# Nanobody Design Against a Basic, Partly Greasy Face of an OsmC Family Peroxiredoxin

The target is an OsmC family peroxiredoxin from an Acidobacteriota bacterium, possibly one domain of the full protein. The binder is a nanobody of 115 residues. Residues are numbered sequentially along each chain, not by an antibody scheme.

Target sequence: MDDEQGNSGAKPIELALLALGGCTGFDVITILRKMRQPVVGYDIELHAQQRSEPPRVFTHVTIKHKLSGRIKPEALEKAIHLSETRYCSVSAMIAKTAKIETTFEIIPETEAAGE

Starting design: QVQLQESGGGLVQAGGSLRLSCAASGSISSDNIMTWYRQAPGKQREWVATMDDDGDTQYASSVEGRFTLSRDNAKNTVYLQMNSLKPEDTAVYYCNLFQRMIDYWGQGTQVTVSS

Co-folded model of the target and the binder:
Amino acid sequence: MDDEQGNSGAKPIELALLALGGCTGFDVITILRKMRQPVVGYDIELHAQQRSEPPRVFTHVTIKHKLSGRIKPEALEKAIHLSETRYCSVSAMIAKTAKIETTFEIIPETEAAGE
Amino acid sequence: QVQLQESGGGLVQAGGSLRLSCAASGSISSDNIMTWYRQAPGKQREWVATMDDDGDTQYASSVEGRFTLSRDNAKNTVYLQMNSLKPEDTAVYYCNLFQRMIDYWGQGTQVTVSS
């Protein structure tokens, strides 16, 4: 994301990618809390490829959910699945033109997340 | 629209049993999460037990081993079997249904455990 070496600021297409992260992240954390999965830390890594010719829509998007806490992998898989298939409107919109690949990582509680 | 109706509360002697019911009506999703909370006079509402859409259950430590959740999917009803009741279990018990990112609440049912 270090596109700020210049003076460009966030491009509109980058805001769409951030919106995806915010949307699915909100779903996942909300569902996990309802499933009584204590989350200590949560980051989402997002990467996207765009079409080479205009309009340069996303063609591939990867999402990595990085969580720390006492979280069952199957609970996280369910929360992600529900977000992507039922609840996340941004994911549904982007999926019309892009393949979305989602992974996750659960970091053991023995290290509390820093910043 | 979803409506919840709790029932089964009442007065019981310590060591006794009660079964609470939470019947849901309206548009019920199969991926819902049903939760019981309770609130004693002058105290904050506390979590009691949760059942996810897969039937997995979790219990607060204060009730584990004494309370059991079960579900009748045909009736959209969740039951809380409360055994070995103690005066400390006296509270208004509330049912919560979480589906489609929305919380629905019942009006509560009073449980009073006398010595």
């Amino acid at each position: 994301m270090d596109d700020e070496q210049g003076n460009s600021g966030a491009k509109p297409i980058e805001l769409a990618l951030l919106a995806l992260g915010g949307c699915t992240g909100f779903d996942v954390i909300t569902i996990l809390r309802k499933m009584r999965q204590p989350v200590v830390g949560y980051d989402i890594e997002l990467h996207a490829q765009q079409r080479s010719e205009p309009p340069r829509v996303f063609t591939h998007v990867t999402i990595k959910h990085k969580l720390s806490g006492r979280i069952k992998p199957e609970a996280l898989e369910k929360a992600i699945h529900l977000s992507e298939t039922r609840y996340c409107s941004v994911s549904a919109m982007i999926a019309k033109t892009a393949k979305i690949e989602t992974t996750f990582e659960i970091i053991p509680e023995t290290e509390a997340a820093g910043e | 629209q979803v409506q919840l109706q709790e029932s089964g509360g009442g007065l019981v002697q310590a060591g006794g049993s009660l079964r609470l019911s939470c019947a849901a009506s309206g548009s019920i999703s199969s991926d819902n999460i049903m939760t019981w909370y309770r609130q004693a006079p002058g105290k904050q509402r506390e979590w009691v037990a949760t059942m996810d859409d897969d039937g997995d259950t979790q219990y607060a430590s204060s009730v584990e081993g004494r309370f059991t959740l079960s579900r009748d999917n045909a009736k959209n009803t969740v039951y809380l079997q409360m055994n070995s009741l103690k005066p400390e279990d006296t509270a208004v018990y509330y049912c919560n249904l979480f589906q489609r990112m929305i919380d629905y609440w019942g009006q509560g049912t009073q449980v009073t455990v006398s010595s």

The site poses a mixed chemical problem. Target helices supply greasy or aromatic side chains (F26, I31, M35, L82, Y87) alongside basic ones (K34, K78, R86), with one acid, D27, among them. Nearby loops add R36, Q37 and K72. A binder has to bury the greasy part while giving the charged groups suitable partners.

The starting nanobody splits that work among its loops. In CDR1, D31 pairs with the target's R86 and I33 lies against K34. In CDR2, D53 and D54 pair with K78, while T50 and Q58 sit near R36. In CDR3, F98 and M101 cover the greasy helical surface, and D103 pairs with K34. Framework residue W47 rests on R36.

The structures and the binding effects described here are all computed; plausible as they are, none has been measured. Each trial changes the working design, which is replaced only when a variant is predicted to bind better.

## Trial 1: Q58E

Binder residue 58 is in CDR2. As glutamine, its side chain hydrogen-bonds to the backbone of the target's M35 and lies against R36. The swap puts a negative charge in place of a neutral amide.

Q58E: a better binder, by prediction. E58 stays against R36, gains a hydrogen bond to Q37 and forms a salt bridge with K72. The likely reason is that an acid suits this basic edge of the target better than an amide does. Q58E is carried forward.

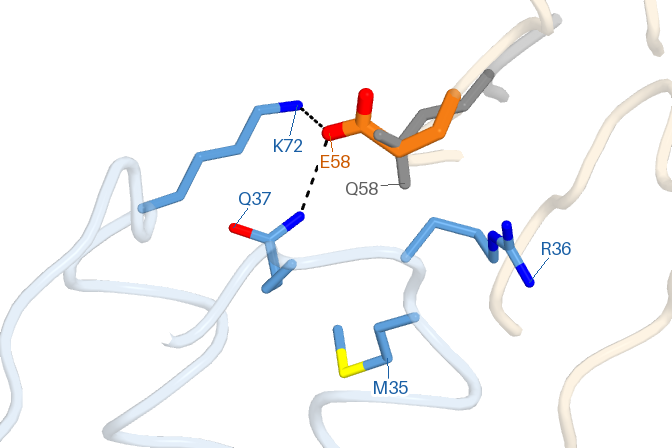
Close-up of Q58E, with the old side chain in gray, the new one in orange and target residues M35, R36, Q37 and K72 in blue. Throughout, dashed lines are the polar contacts of just the one model drawn; the text goes by what most predictions agree on, which may be fewer bonds.

## Trial 2: T50Q

T50, also in CDR2, is a small residue resting on the target's R36. Glutamine is longer and carries an amide.

Predicted affinity for the target following T50Q, with the working design as reference, decreases sharply. Q50 still touches R36 and adds a hydrogen bond to the backbone of K34. Meanwhile the binder's E58 loses both its hydrogen bond to Q37 and its salt bridge with K72. The larger side chain probably disturbs its neighbor, costing more than the new bond returns. T50 stays.

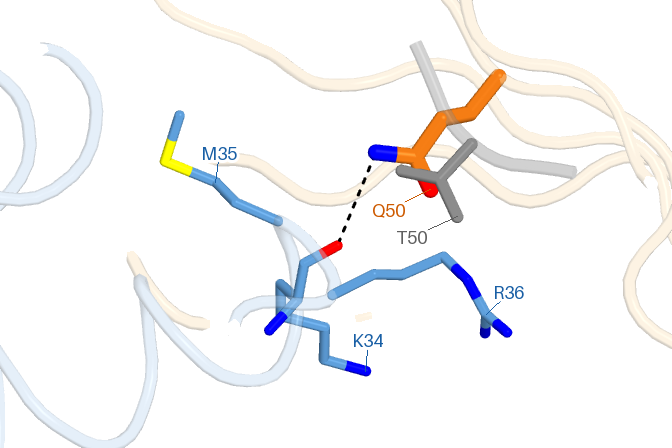
Close-up of T50Q with target residues K34, M35 and R36.

## Trial 3: F98Y

F98 sits in CDR3, its ring against the target's K34. Tyrosine keeps the ring and adds a hydroxyl.

In the F98Y variant, recognition of the target is predicted to be poorer than in the working design. Y98 still rests on K34, and no other contact is seen to change, so the contacts don't explain the loss. One possibility is that the added polar group is poorly accommodated here. F98 stays.

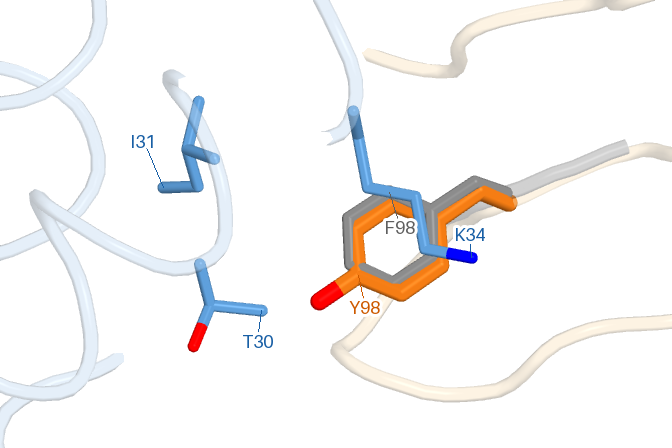
Close-up of F98Y with target residues T30, I31 and K34.

## Trial 4: D52N

D52 belongs to a run of three CDR2 aspartates and forms a salt bridge with the target's K78. Asparagine is nearly the same size but neutral.

D52N: a worse binder, according to the model. N52 rests on M35 instead, the salt bridge from this position is gone, and the binder's I33 loses its own contact with M35. Losing a negative charge beside a lysine is the simplest explanation, and it suggests that D53 and D54 don't fully cover for D52. The aspartate stays.

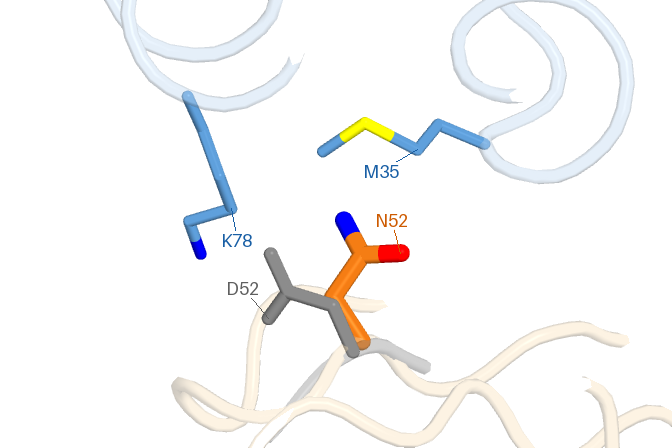
Close-up of D52N with target residues M35 and K78.

## Trial 5: T50L

Back at position 50, the threonine touches the target's R36. Leucine is larger and fully greasy, with no polar group to place.

Predicted affinity for the target following T50L, again relative to the working design, decreases. L50 reaches both M35 and R36, and the binder's framework Y37 gains a hydrogen bond to R36. Against that, E58 no longer lies against R36. As with glutamine at this position, added bulk seems to come at the expense of E58. T50 stays.

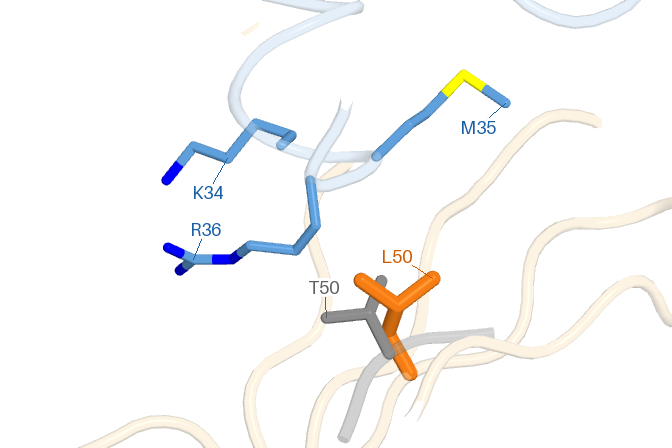
Close-up of T50L with target residues K34, M35 and R36.

## Trial 6: F98Q

The ring of F98 in CDR3 lies against the target's K34. Glutamine removes the ring and substitutes a flexible, polar chain.

In the F98Q variant, recognition of the target is predicted to be much poorer than in the working design. The model doesn't place the complex confidently, so there are no new contacts to interpret. The loss is consistent with a need for a greasy ring at this position. F98 stays.

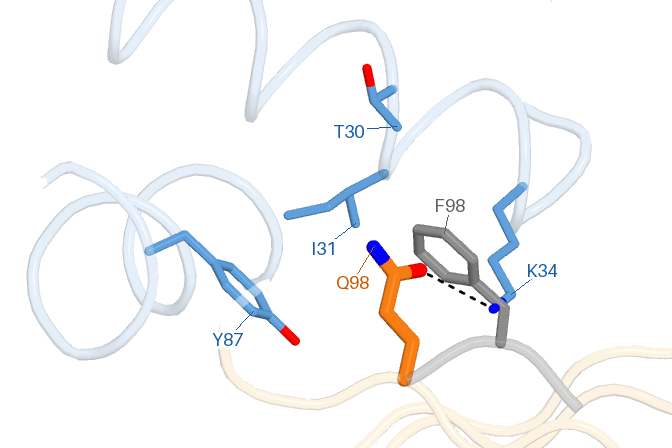
Close-up of F98Q with target residues T30, I31, K34 and Y87.

## Trial 7: E58Y

In the working design, E58 lies against the target's R36, hydrogen-bonds to Q37 and forms a salt bridge with K72. Tyrosine offers a large ring and a hydroxyl, but no negative charge.

E58Y: a much worse binder, as predicted. Y58 keeps contact with R36 and makes a hydrogen bond to K72, while the bond to Q37 disappears. Elsewhere, the binder's M101 touches D27 and I33 loses M35. A neutral hydrogen bond to K72 seems a poor substitute for a charge pair. E58 stays.

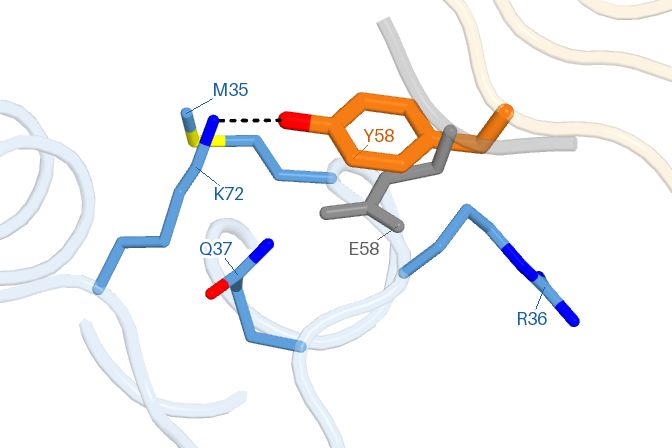
Close-up of E58Y with target residues M35, R36, Q37 and K72.

## Trial 8: F98E

F98 again, with its ring on the target's K34. Glutamate could in principle pair with that lysine, so the swap sets charge against greasy surface.

Predicted affinity for the target following F98E falls far below that of the working design. No confident placement emerges, and therefore no sign of a pairing with K34. The nearby lysine evidently doesn't make an acid a good replacement for the ring, at least in the model. F98 stays.

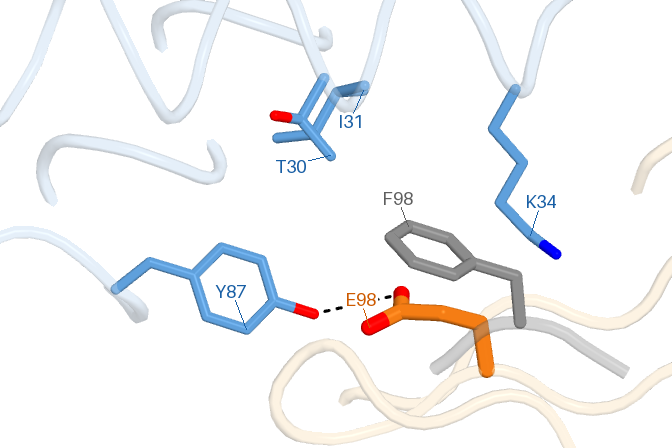
Close-up of F98E with target residues T30, I31, K34 and Y87.

## Trial 9: E58A

Alanine cuts E58 back to a stub, testing what the longer, charged side chain contributes through its contacts with the target's R36, Q37 and K72.

In the E58A variant, recognition of the target is predicted to be poorer than in the working design. A58 still touches R36, but the hydrogen bond to Q37 and the salt bridge with K72 are both missing. Those two lost interactions are the likely cost. E58 stays.

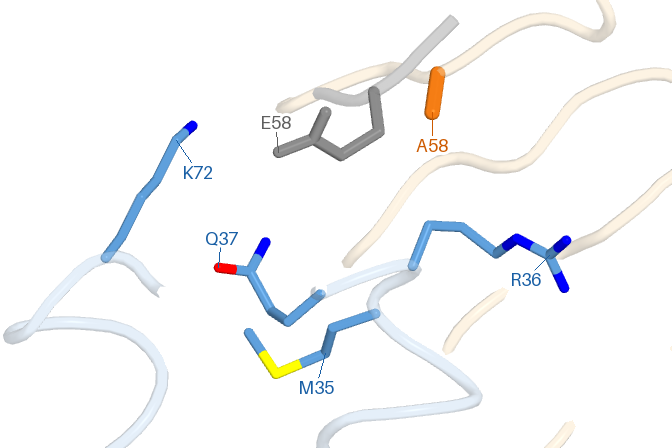
Close-up of E58A with target residues M35, R36, Q37 and K72.

## Trial 10: T50M

T50 rests on the target's R36. Methionine is long and greasy like leucine, but unbranched and more flexible.

T50M: no real change in binding, by prediction. M50 touches both M35 and R36, and the binder's Y37 gains a hydrogen bond to R36. E58 keeps all its contacts, unlike in the glutamine and leucine variants. Perhaps the flexible chain fits without disturbing that neighbor, though its extra contacts bring no predicted gain. The working design keeps T50.

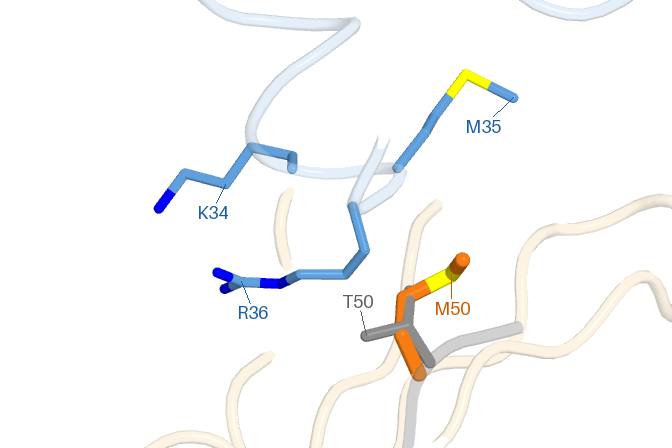
Close-up of T50M with target residues K34, M35 and R36.

## Trial 11: I33T

I33, in CDR1, lies against the target's K34 and M35. Threonine is also branched, but it is smaller and swaps some greasy surface for a hydroxyl.

Predicted affinity for the target following I33T, compared with the working design, decreases sharply. T33 makes only marginal contact with the same two residues. Less greasy surface against M35 and the greasy part of K34's chain is the probable cause. I33 stays.

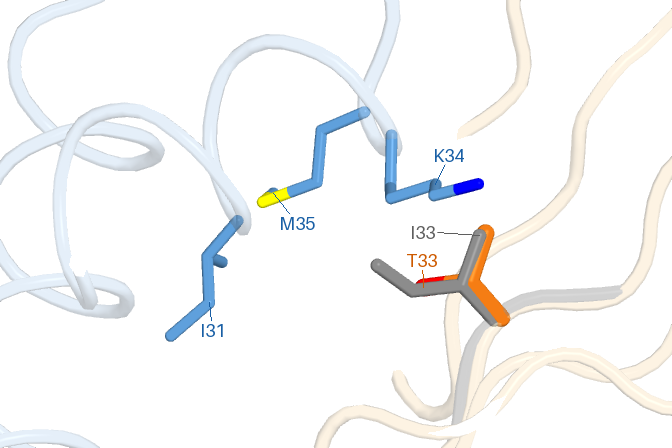
Close-up of I33T with target residues I31, K34 and M35.

## Trial 12: S30A

S30 is at the edge of the interface in CDR1, just grazing the target's R86. Alanine removes its hydroxyl.

In the S30A variant, recognition of the target is predicted to be about equal to that of the working design. A30 has no lasting contact with the target. Since the serine had little contact to lose, a neutral result makes sense. S30 stays.

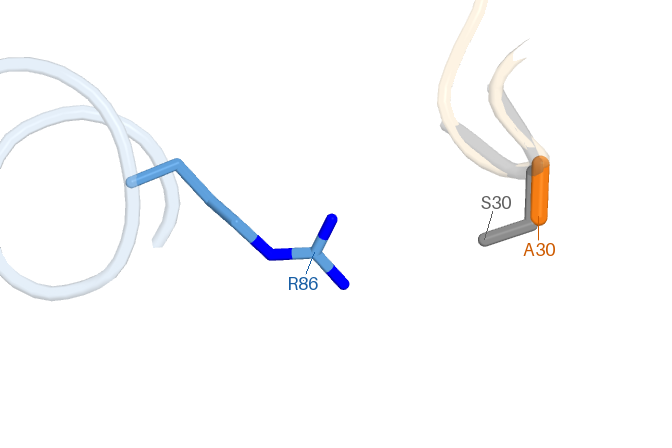
Close-up of S30A with target residue R86.

## Trial 13: T50Y

Tyrosine is the bulkiest replacement tried for T50, whose contact in the working design is with the target's R36.

T50Y: a much worse binder, the model predicts. Y50 touches M35 and R36, but the binder's I33 loses M35, and E58 loses both its contact with R36 and its hydrogen bond to Q37. The ring probably takes up space that these neighbors need. T50 stays.

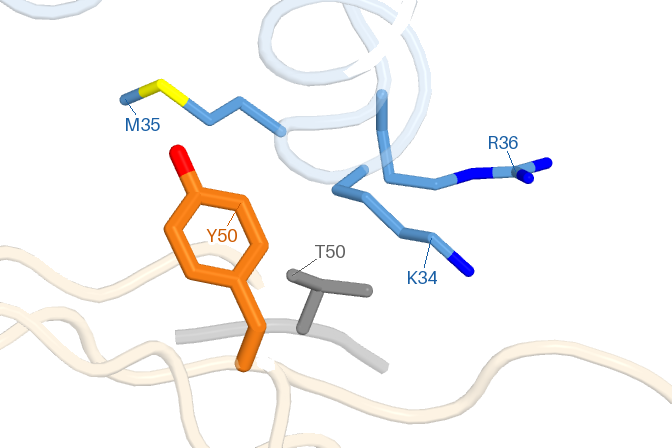
Close-up of T50Y with target residues K34, M35 and R36.

## Trial 14: F98L

Leucine keeps position 98 greasy but removes the aromatic ring that lies on the target's K34. It therefore separates greasiness from aromaticity.

Predicted affinity for the target following F98L drops far below the working design's. Once more, the complex has no confident placement. Greasiness alone appears insufficient here; the size and flat shape of the ring probably matter as well. F98 stays.

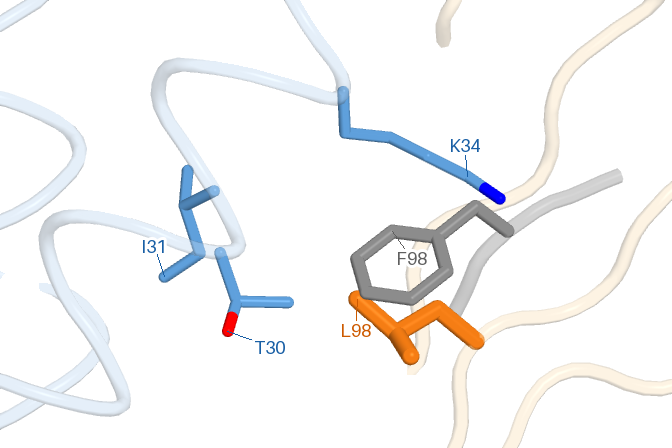
Close-up of F98L with target residues T30, I31 and K34.

## Trial 15: M101E

M101, in CDR3, is buried among the target's F26, T30, I31 and Y87. Glutamate has a similar length but brings a negative charge.

In the M101E variant, recognition of the target is predicted to be much poorer than in the working design. E101 keeps only Y87 of those four and sits close to D27, an acid like itself. The binder's T50 also loses R36. Repulsion from D27 and the poor fit of a charge in a greasy pocket are likely causes. M101 stays.

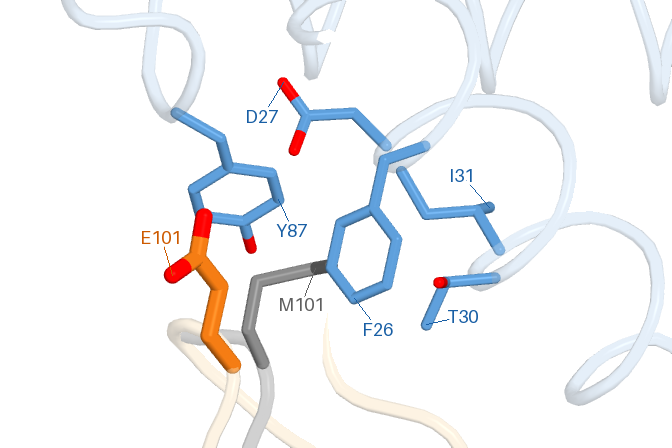
Close-up of M101E with target residues F26, D27, T30, I31 and Y87.

## Trial 16: D103H

D103, near the end of CDR3, forms a salt bridge with the target's K34. Histidine is larger and has no negative charge.

D103H: a much worse binder, in the prediction. The variant has no confident placement, so its contacts can't be read. Loss of the acid that pairs with K34 is the plainest explanation. D103 stays.

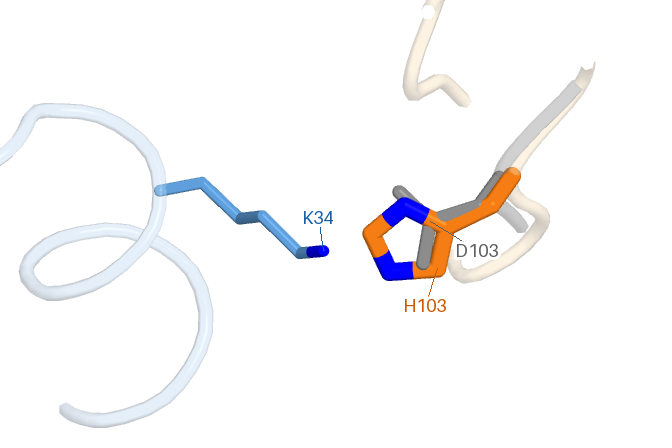
Close-up of D103H with target residue K34, the variant being laid onto the earlier design's pose.

## Trial 17: M101F

Position 101 again, where methionine touches the target's F26, T30, I31 and Y87. Phenylalanine stays greasy but replaces a flexible chain with a ring.

Predicted affinity for the target following M101F, with the working design as reference, increases. F101 keeps all four contacts and adds D27. Around it, the binder's S30 gains a hydrogen bond to R86, D31 touches Y87, and T50 moves from R36 to M35; the hydrogen bond from R100's backbone to Y87 is lost. An aromatic ring probably fills this greasy pocket better. M101F joins Q58E in the working design.

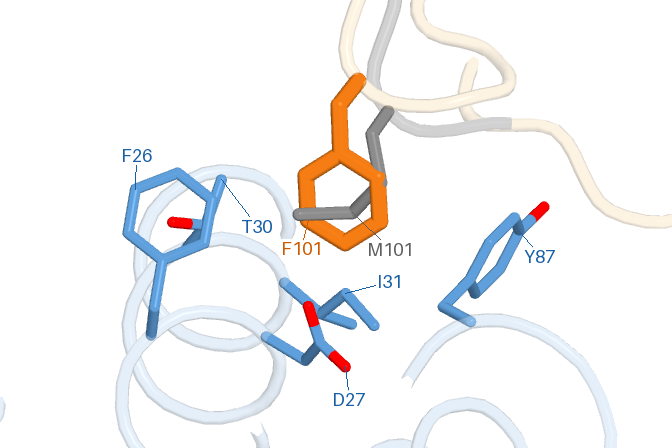
Close-up of M101F with target residues F26, D27, T30, I31 and Y87.

## Trial 18: E58Q

This swap restores the original glutamine at position 58, now alongside F101. E58 lies against the target's R36, hydrogen-bonds to Q37 and pairs with K72.

In the E58Q variant, recognition of the target is predicted to be much poorer than in the working design. The side chain of Q58 hydrogen-bonds to the backbones of M35 and R36, but the links to Q37 and K72 are gone. S30 loses its bond to R86, D31 its contact with R86, and T50 its contact with M35. The missing charge is again the likely main cost. E58 stays.

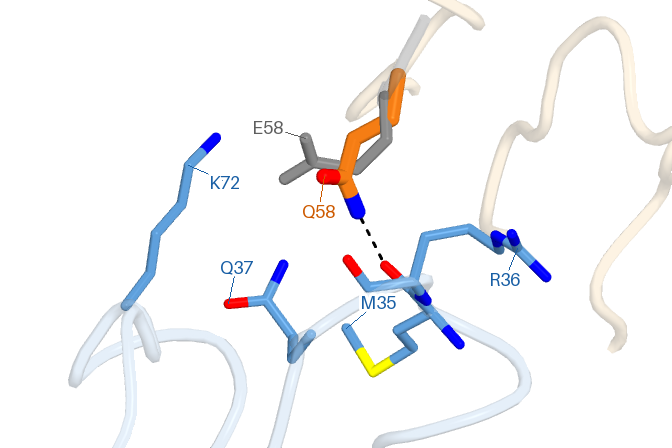
Close-up of E58Q with target residues M35, R36, Q37 and K72.

## The final design

The best design carries two swaps from the start, Q58E and M101F, and is predicted to bind far better than the starting nanobody.

Final design: QVQLQESGGGLVQAGGSLRLSCAASGSISSDNIMTWYRQAPGKQREWVATMDDDGDTEYASSVEGRFTLSRDNAKNTVYLQMNSLKPEDTAVYYCNLFQRFIDYWGQGTQVTVSS

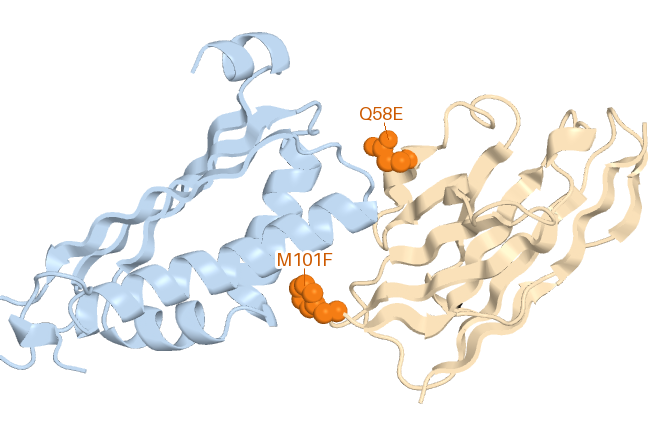
The whole final complex, with the target in pale blue, the binder in pale orange and the side chains that differ from the start as orange spheres.

## What this target wants from a binder

The predictions favor acids facing the target's basic residues. At position 58, glutamate outranks glutamine, alanine and tyrosine, most plausibly because it alone pairs with K72. D52, facing K78, and D103, facing K34, each rank lower when replaced by a neutral or non-acidic residue, though only one swap was tried at each. D31, D53 and D54 make similar pairings but were never varied, so their importance is only inferred.

The greasy helical surface calls for a different chemistry. Position 101 favors a greasy side chain, with phenylalanine ahead of methionine and glutamate far behind. Position 98 favors phenylalanine specifically: tyrosine costs something, while leucine, glutamine and glutamate cost much more. Position 33 favors isoleucine over the smaller, more polar threonine.

Position 50 calls for restraint. Threonine and methionine are predicted to be equivalent, whereas glutamine, leucine and tyrosine are worse, and all three disturb contacts made by E58. Position 30 tolerated alanine, but that was tested before F101 arrived and S30 gained its bond to R86, so the tolerance may not hold in the final design.

What to avoid, then, is an acid beside D27, loss of negative charge opposite the lysines, and bulk at position 50 that displaces E58. A new contact is not a gain in itself: several variants acquired one and were still predicted to bind worse, so any swap should be judged by what its neighbors lose too.